Q: Which two proteins are we discussing?

A: The target is a PPM-type phosphatase domain-containing protein from Opitutae, and the binder is a nanobody. Residues are numbered sequentially along each chain shown.

Target: MFITAQAAYYCYRDRTFKLASAGHCPAFLSRPNESFPEQLNAEGLPLGIQSDYIYEERLFKLFEGDRLVFITDGIYGAENQAGEMLGLSGFARYLPQIWQGGFEEVPENALAVVATHAQGGASQDDKTLLALEVL
Starting nanobody: QVQLVESGGGLVQAGGSLRLSCAASGFTSSDIVVHWYRQAPGKEREWVAAIEWIDGSTHYADSVKGRFTISRDNAKNTVYLQMNSLKPEDTAVYYCNVEEFLSDDDWSNYWGQGTQVTVSS

Backbone model:
């Protein structure tokens, strides 16, 4: 039995973002004036695979205007009628569209992207997205 | 080597039309998305429209829906942005951007040099 997890910490003092991951998918970082997200990742085994596994922290520098999106498998794992998952690349290609109109519209735009891919397929899988913007 | 060359910018009166072109070459992957972005002085770069290379699917920012049309000509490896009913707020440098997806977690993007569009009131 195993569980995927991700833990993040942001320090205002030095604008350092720390990330540790137990098998969870990468977060997406969009910088101002860049159209294309970076993947923020920290490698680690899922919880419950190896009891003495030591997780590394990965450090990233964030700047004013940086935007982060965290997603769960309910989003990238959403399937269309042909059974094809949206995928990480499938989600990433829509991030410009998702961020249009600013921070407040991100949840609605992201759900619209997932719904369009699923073509009305009614999955009860939880779809969790967390959006952050550095002020 | 990937090359992107924009053209078609210029000065136009409000209500007018303009067509931008992005000539693109050097791609080896068919999983490509071509975008148009714009940046007005002192503002962040703003996404405008996208076209999926394989199936021709198009997407538009809310601010340009119904006025702008993105299209492609595969024989010429060229993407067009037809801009109708132009407004002064459309004034910006317009950039062509190509996303090339190599795998589910490996992708690259490329930028053109930009072409100026100025809409006078």
């Amino acid at each position: 039995m195993f569980i995927t997890a991700q833990a993040a910490y942001y320090c205002y003092r030095d604008r350092t973002f720390k990330l540790a991951s137990a098998g969870h998918c990468p977060a997406f970082l969009s910088r101002p004036n860049e159209s294309f997200p970076e993947q923020l990742n920290a490698e680690g085994l899922p919880l419950g695979i190896q009891s003495d596994y030591i997780y590394e922290e990965r450090l990233f520098k964030l700047f004013e205007g940086d935007r982060l999106v965290f997603i769960t498998d309910g989003i990238y794992g959403a399937e269309n009628q042909a059974g094809e998952m949206l995928g990480l690349s499938g989600f990433a290609r829509y991030l410009p569209q998702i961020w249009q109109g600013g921070f407040e519209e991100v949840p609605e735009n992201a759900l619209a992207v997932v719904a369009t891919h699923a073509q009305g397929g009614a999955s009860q899988d939880d779809k969790t997205l967390l959006a952050l913007e550095v002020l | 080597q990937v090359q992107l060359v924009e053209s078609g910018g210029g000065l136009v009166q409000a209500g007018g039309s303009l067509r931008l072109s992005c000539a693109a070459s050097g791609f080896t992957s068919s999983d490509i998305v071509v975008h148009w972005y714009r940046q007005a002085p002192g503002k962040e770069r703003e996404w405008v429209a996208a076209i999926e290379w394989i199936d021709g699917s198009t997407h538009y920012a809310d601010s340009v829906k119904g006025r702008f049309t993105i299209s492609r000509d595969n024989a010429k490896n060229t993407v067009y942005l037809q801009m109708n009913s132009l407004k002064p707020e459309d004034t910006a440098v317009y950039y062509c951007n190509v996303e090339e997806f190599l795998s589910d977690d490996d992708w690259s993007n490329y930028w053109g040099q930009g072409t100026q569009v100025t809409v006078s009131s």

Q: Where does the nanobody sit, and how do we know?

A: We have only predictions: the structures and the affinity changes here all come from computation, and no assay has tested them. In the starting model, the nanobody covers a target helix running from L88 to Q97, the loop from N33 to P37, and nearby F28, Q39, G87 and Q100. The site mixes greasy residues (F36, L88, P96) with a positive charge, R93. From the nanobody, D31 in CDR1 and E52 in CDR2 form salt bridges with R93. In CDR3, W107 lies against F28, F36, Q39, S89 and A92, while D104 hydrogen-bonds around L88 and S89.

Q: Take E99M first. E99 is in CDR3 and rests against the target's F36. What does methionine do there?

A: Predicted affinity rises, so E99M enters the reference. M99 still packs on F36, and D62 of the nanobody no longer sits close to the like-charged E105 of the target. A likely reason is that an uncharged, greasy side chain suits an aromatic neighbor better than a carboxylate does.

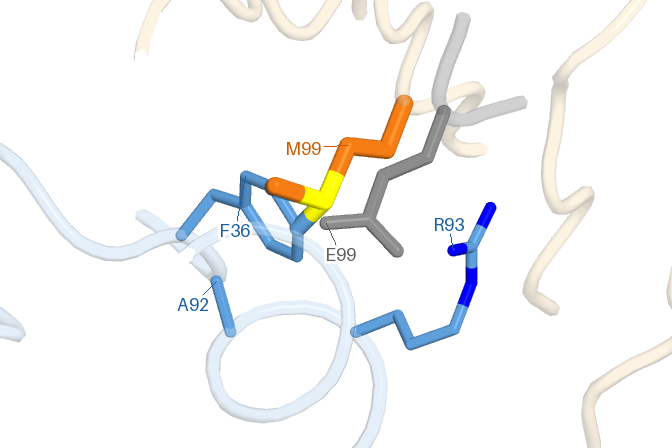
E99M, with the old side chain in gray, the new one in orange and target residues F36, A92 and R93 in blue. Here and below, any dashes link polar atoms that lie close in one sampled model; the text goes by what most predictions agree on, which may be fewer bonds.

Q: Next is D104P, also in CDR3. D104 packs on G87 and L88, its side chain hydrogen-bonds to S89 and to the backbone of L88 and S89, and its backbone pairs with that of S89.

A: This design is predicted to bind far more weakly, and the reference stays put. P104 only grazes S89, and two contacts with S35 go as well: the hydrogen bond from N97 and the packing of W111. Proline's side chain has no polar group, so it presumably cannot replace aspartate's hydrogen bonds.

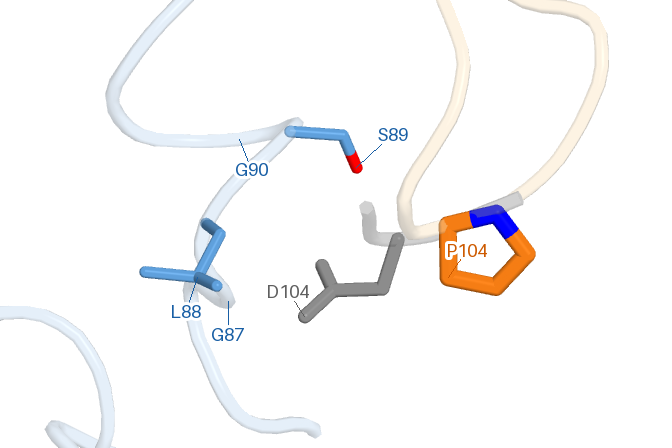
D104P beside target residues G87, L88, S89 and G90.

Q: What about N109G? N109, near the end of CDR3, packs on F36.

A: Here predicted affinity goes up, and G109 joins M99 in the reference. The packing on F36 is exchanged for a hydrogen bond from the backbone of G109 to S35. Glycine, having no side chain, may let the loop come closer to S35.

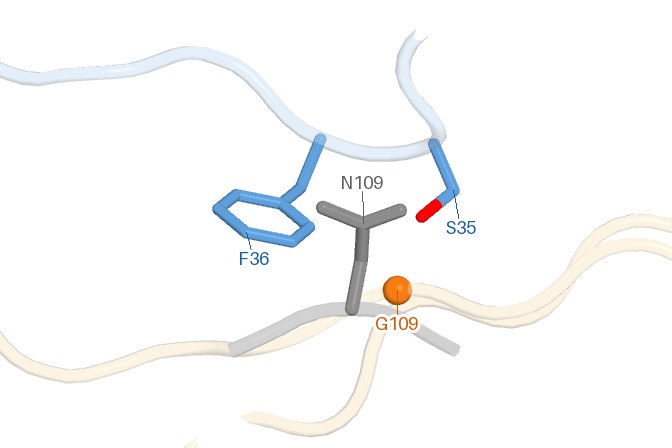
N109G beside target residues S35 and F36.

Q: The following design carries two mutations, D55R in CDR2 and S108T in CDR3. D55 has no steady contact with the target, and S108 touches F36 only lightly.

A: The pair raises predicted affinity, and both mutations are carried forward. Neither position gains a notable contact of its own. Elsewhere, M99 now also packs on P96 and W111 hydrogen-bonds to the backbone of N33, but E52 loses its salt bridge with R93. The two mutations came together, so the gain can't be assigned to either.

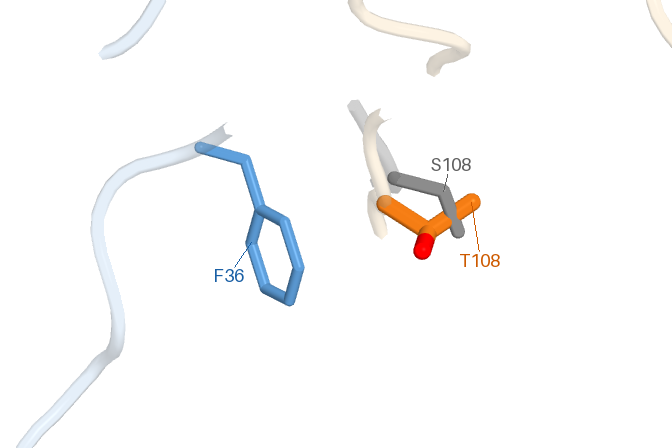
S108T beside target residue F36.

Q: Now N97M with F101L, both in CDR3. The side chain of N97 hydrogen-bonds to the backbone of S35, and F101 packs on S89 and R93.

A: Predicted affinity falls steeply, and the reference is unchanged. The model places this design too uncertainly for its contacts to be read. Methionine can't make asparagine's side-chain hydrogen bond, and leucine lacks phenylalanine's aromatic ring; either loss might matter, and this design doesn't separate them.

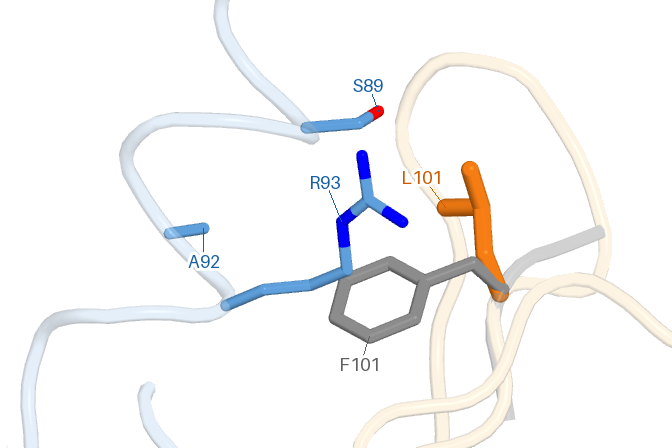
F101L beside target residues S89, A92 and R93.

Q: W107F swaps one aromatic for another. In the reference, W107 packs on F28, F36, Q39, L88, S89 and A92, and its side chain hydrogen-bonds to the backbone of P37.

A: The prediction is a large drop in affinity, so W107 remains. F107 keeps its packing on F28, Q39, S89 and A92 but loses F36, L88 and the hydrogen bond to P37. Hydrogen bonds from D105 to Q39 and from W111 to N33 disappear too. Phenylalanine is smaller and has no polar group on its side chain, which probably explains the losses at 107 itself.

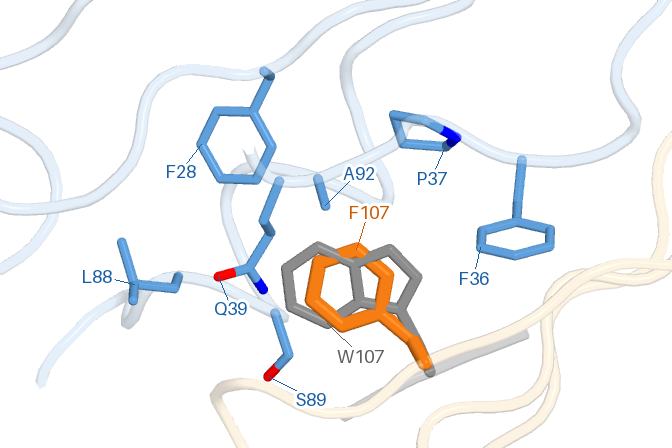
W107F beside target residues F28, F36, P37, Q39, L88, S89 and A92.

Q: Another double: T108D and Y110E. T108 has a light touch on F36, and the backbone of Y110 hydrogen-bonds to S35.

A: Much weaker binding is predicted, and neither mutation is kept. With no reliable placement for this design, the contacts can't say why. Both mutations add negative charge, which may be a poor match for the greasy F36 nearby, but their effects can't be told apart.

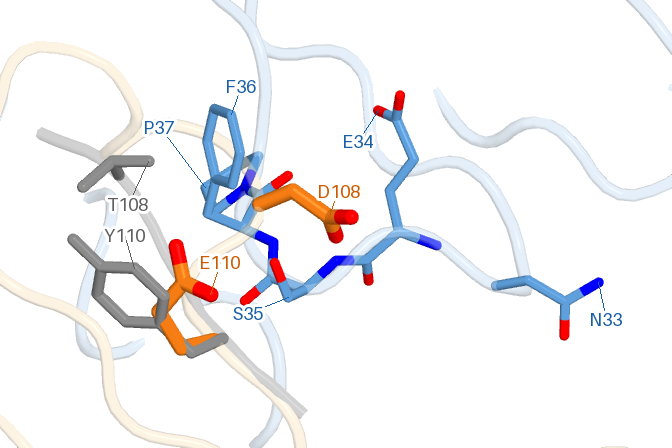
T108D and Y110E, laid onto the earlier design's pose, beside target residues N33, E34, S35, F36 and P37.

Q: F101Y keeps an aromatic ring and adds a hydroxyl. F101 packs on S89 and R93. Does the change matter?

A: Predicted affinity falls, though less drastically, and F101 stays in the reference. Y101 still packs on S89 and R93, so its own contacts don't explain the result. The differences lie elsewhere: M99 leaves P96, and the hydrogen bonds from Y110 to S35 and from W111 to N33 are lost. The added hydroxyl may be unwelcome, but that is only a guess.

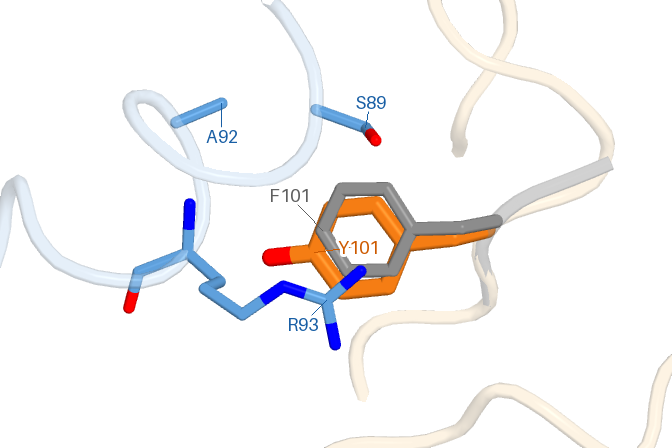
F101Y beside target residues S89, A92 and R93.

Q: Back to position 104 with D104L. The aspartate has the same contacts with G87, L88 and S89 as before.

A: A steep fall in predicted affinity follows, and D104 is retained. L104 keeps only the backbone-to-backbone hydrogen bond with S89. M99 also comes away from F36 and P96. Leucine is greasy but can't hydrogen-bond through its side chain, so the aspartate's polar contacts appear to matter.

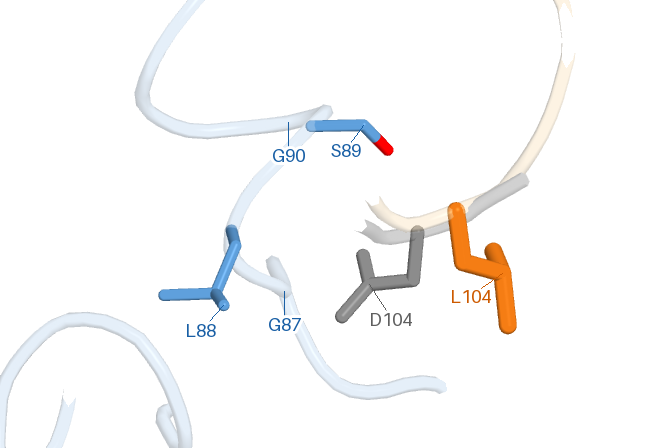
D104L beside target residues G87, L88, S89 and G90.

Q: D106Y puts a large aromatic in CDR3, where D106 makes only slight contact with Q39.

A: Predicted affinity hardly moves, and the reference keeps D106. Y106 meets Q39 just as lightly. A side chain with so little contact probably has little influence, whatever its size or charge.

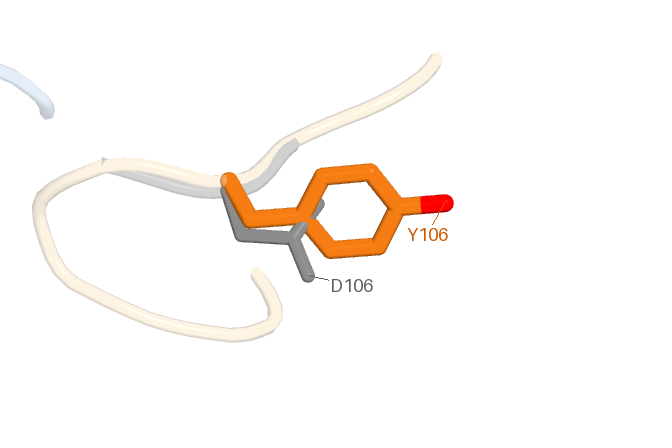
D106Y, with no target residue close enough to be drawn.

Q: Then D31I together with T108S. D31, in CDR1, forms a salt bridge with R93, and T108 brushes F36.

A: Predicted affinity drops sharply, and the reference holds. The pose is too uncertain to interpret. Isoleucine has no charge, so it can't form the salt bridge with R93, a plausible cause. T108S restores the starting serine, but its share of the effect is unknown.

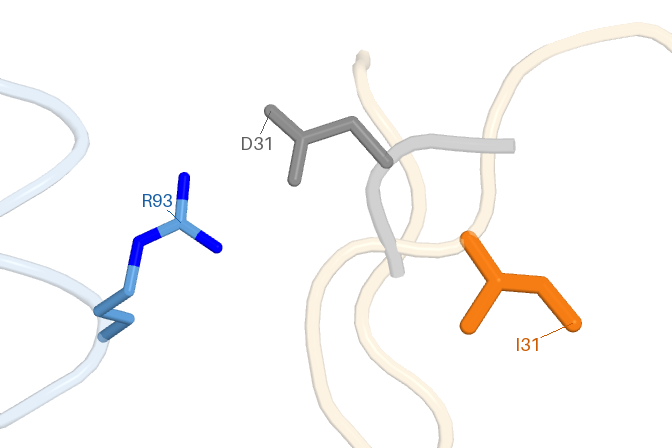
D31I, laid onto the earlier design's pose, beside target residue R93.

Q: G109N restores the starting asparagine. G109 currently makes a backbone hydrogen bond to S35.

A: The design is predicted to be far weaker, so glycine stays. N109 packs on S35 and F36 and hydrogen-bonds to the backbone of F36, yet hydrogen bonds from N97 and Y110 to S35, and from W111 to N33, vanish. The asparagine side chain probably gains its contacts at the expense of its neighbors'.

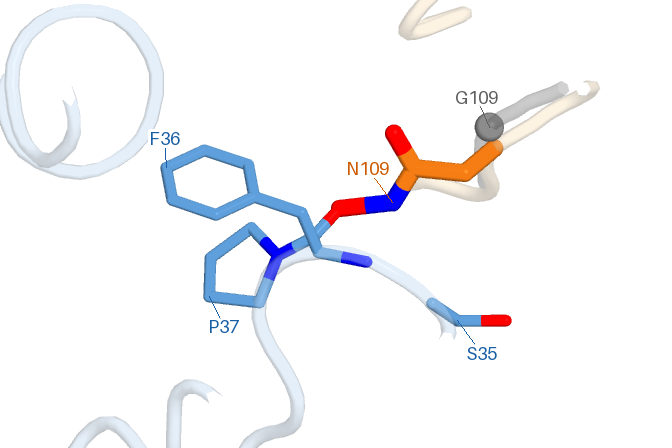
G109N beside target residues S35, F36 and P37.

Q: T108M changes position 108 alone, where the threonine lightly touches F36.

A: Predicted affinity declines, and T108 is kept. M108 touches F36 no more firmly, while M99 shifts from P96 to R93, still packing on F36. The longer side chain may be disturbing M99.

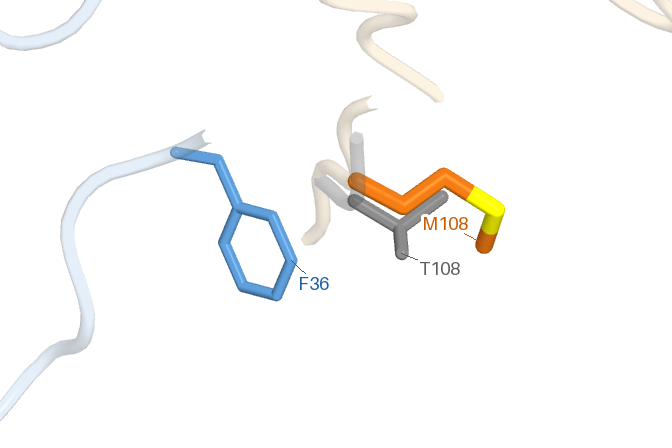
T108M beside target residue F36.

Q: D104E keeps the negative charge on a longer side chain. Is that enough to replace D104's contacts with G87, L88 and S89?

A: Largely, it seems: predicted affinity is about level, and the reference keeps D104. E104 loses the side-chain hydrogen bond to the backbone of S89 but keeps the other contacts, presumably because it has the same carboxylate.

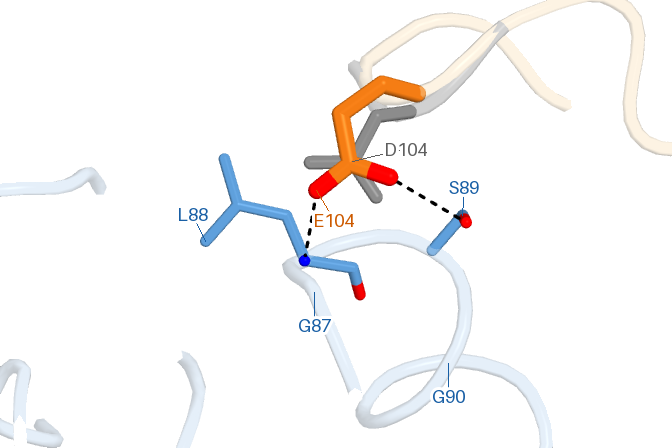
D104E beside target residues G87, L88, S89 and G90.

Q: And D105N? The backbone of D105 hydrogen-bonds to Q39.

A: There is no real change in predicted affinity, and D105 stays. N105 makes the same bond. Since the backbone supplies it, swapping the side chain likely matters little.

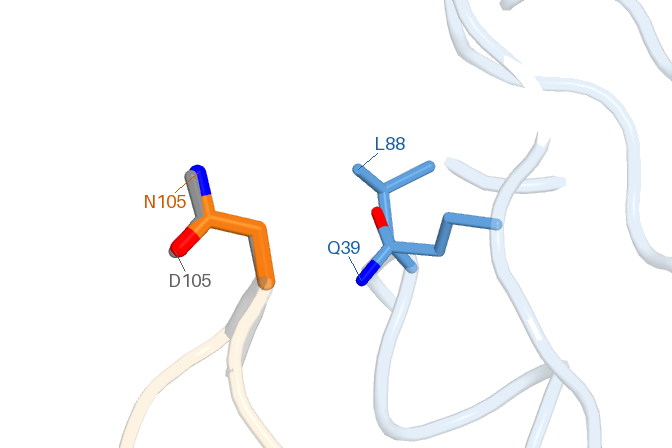
D105N beside target residues Q39 and L88.

Q: Which design comes out best?

A: The one carrying D55R, E99M, S108T and N109G, whose predicted affinity is far above that of the starting nanobody.

Best design: QVQLVESGGGLVQAGGSLRLSCAASGFTSSDIVVHWYRQAPGKEREWVAAIEWIRGSTHYADSVKGRFTISRDNAKNTVYLQMNSLKPEDTAVYYCNVMEFLSDDDWTGYWGQGTQVTVSS

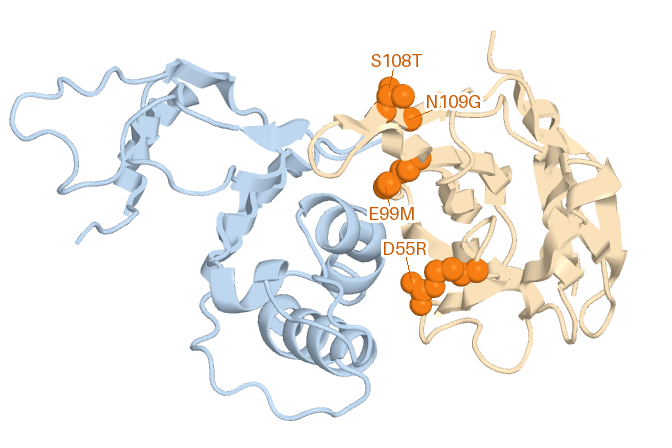
The whole complex, with the target in pale blue, the nanobody in pale orange and the side chains that differ from the start as orange spheres.

Q: So what does this target want from a binder?

A: The predictions favor a CDR3 that does most of the work. At 107 they favor tryptophan, broad enough to cover F28, F36, L88 and A92 and able to hydrogen-bond to P37; phenylalanine falls short. At 104 they favor a carboxylate for L88 and S89: aspartate and glutamate come out level, while proline and leucine cost a great deal. Position 99, facing F36 and P96, does better with greasy methionine than with glutamate.

At 109, glycine beats asparagine in both comparisons, so a side chain there is best avoided. At 101, phenylalanine is preferred to tyrosine, and leucine is doubtful, having been tried only alongside N97M. At 108, methionine is unfavorable; threonine and serine were never compared alone. Keeping D31 opposite R93, N97 near S35 and Y110 unchanged looks prudent, though each was altered only as part of a pair. Positions 105 and 106 seem tolerant of the changes tried, and the value of D55R on its own remains open.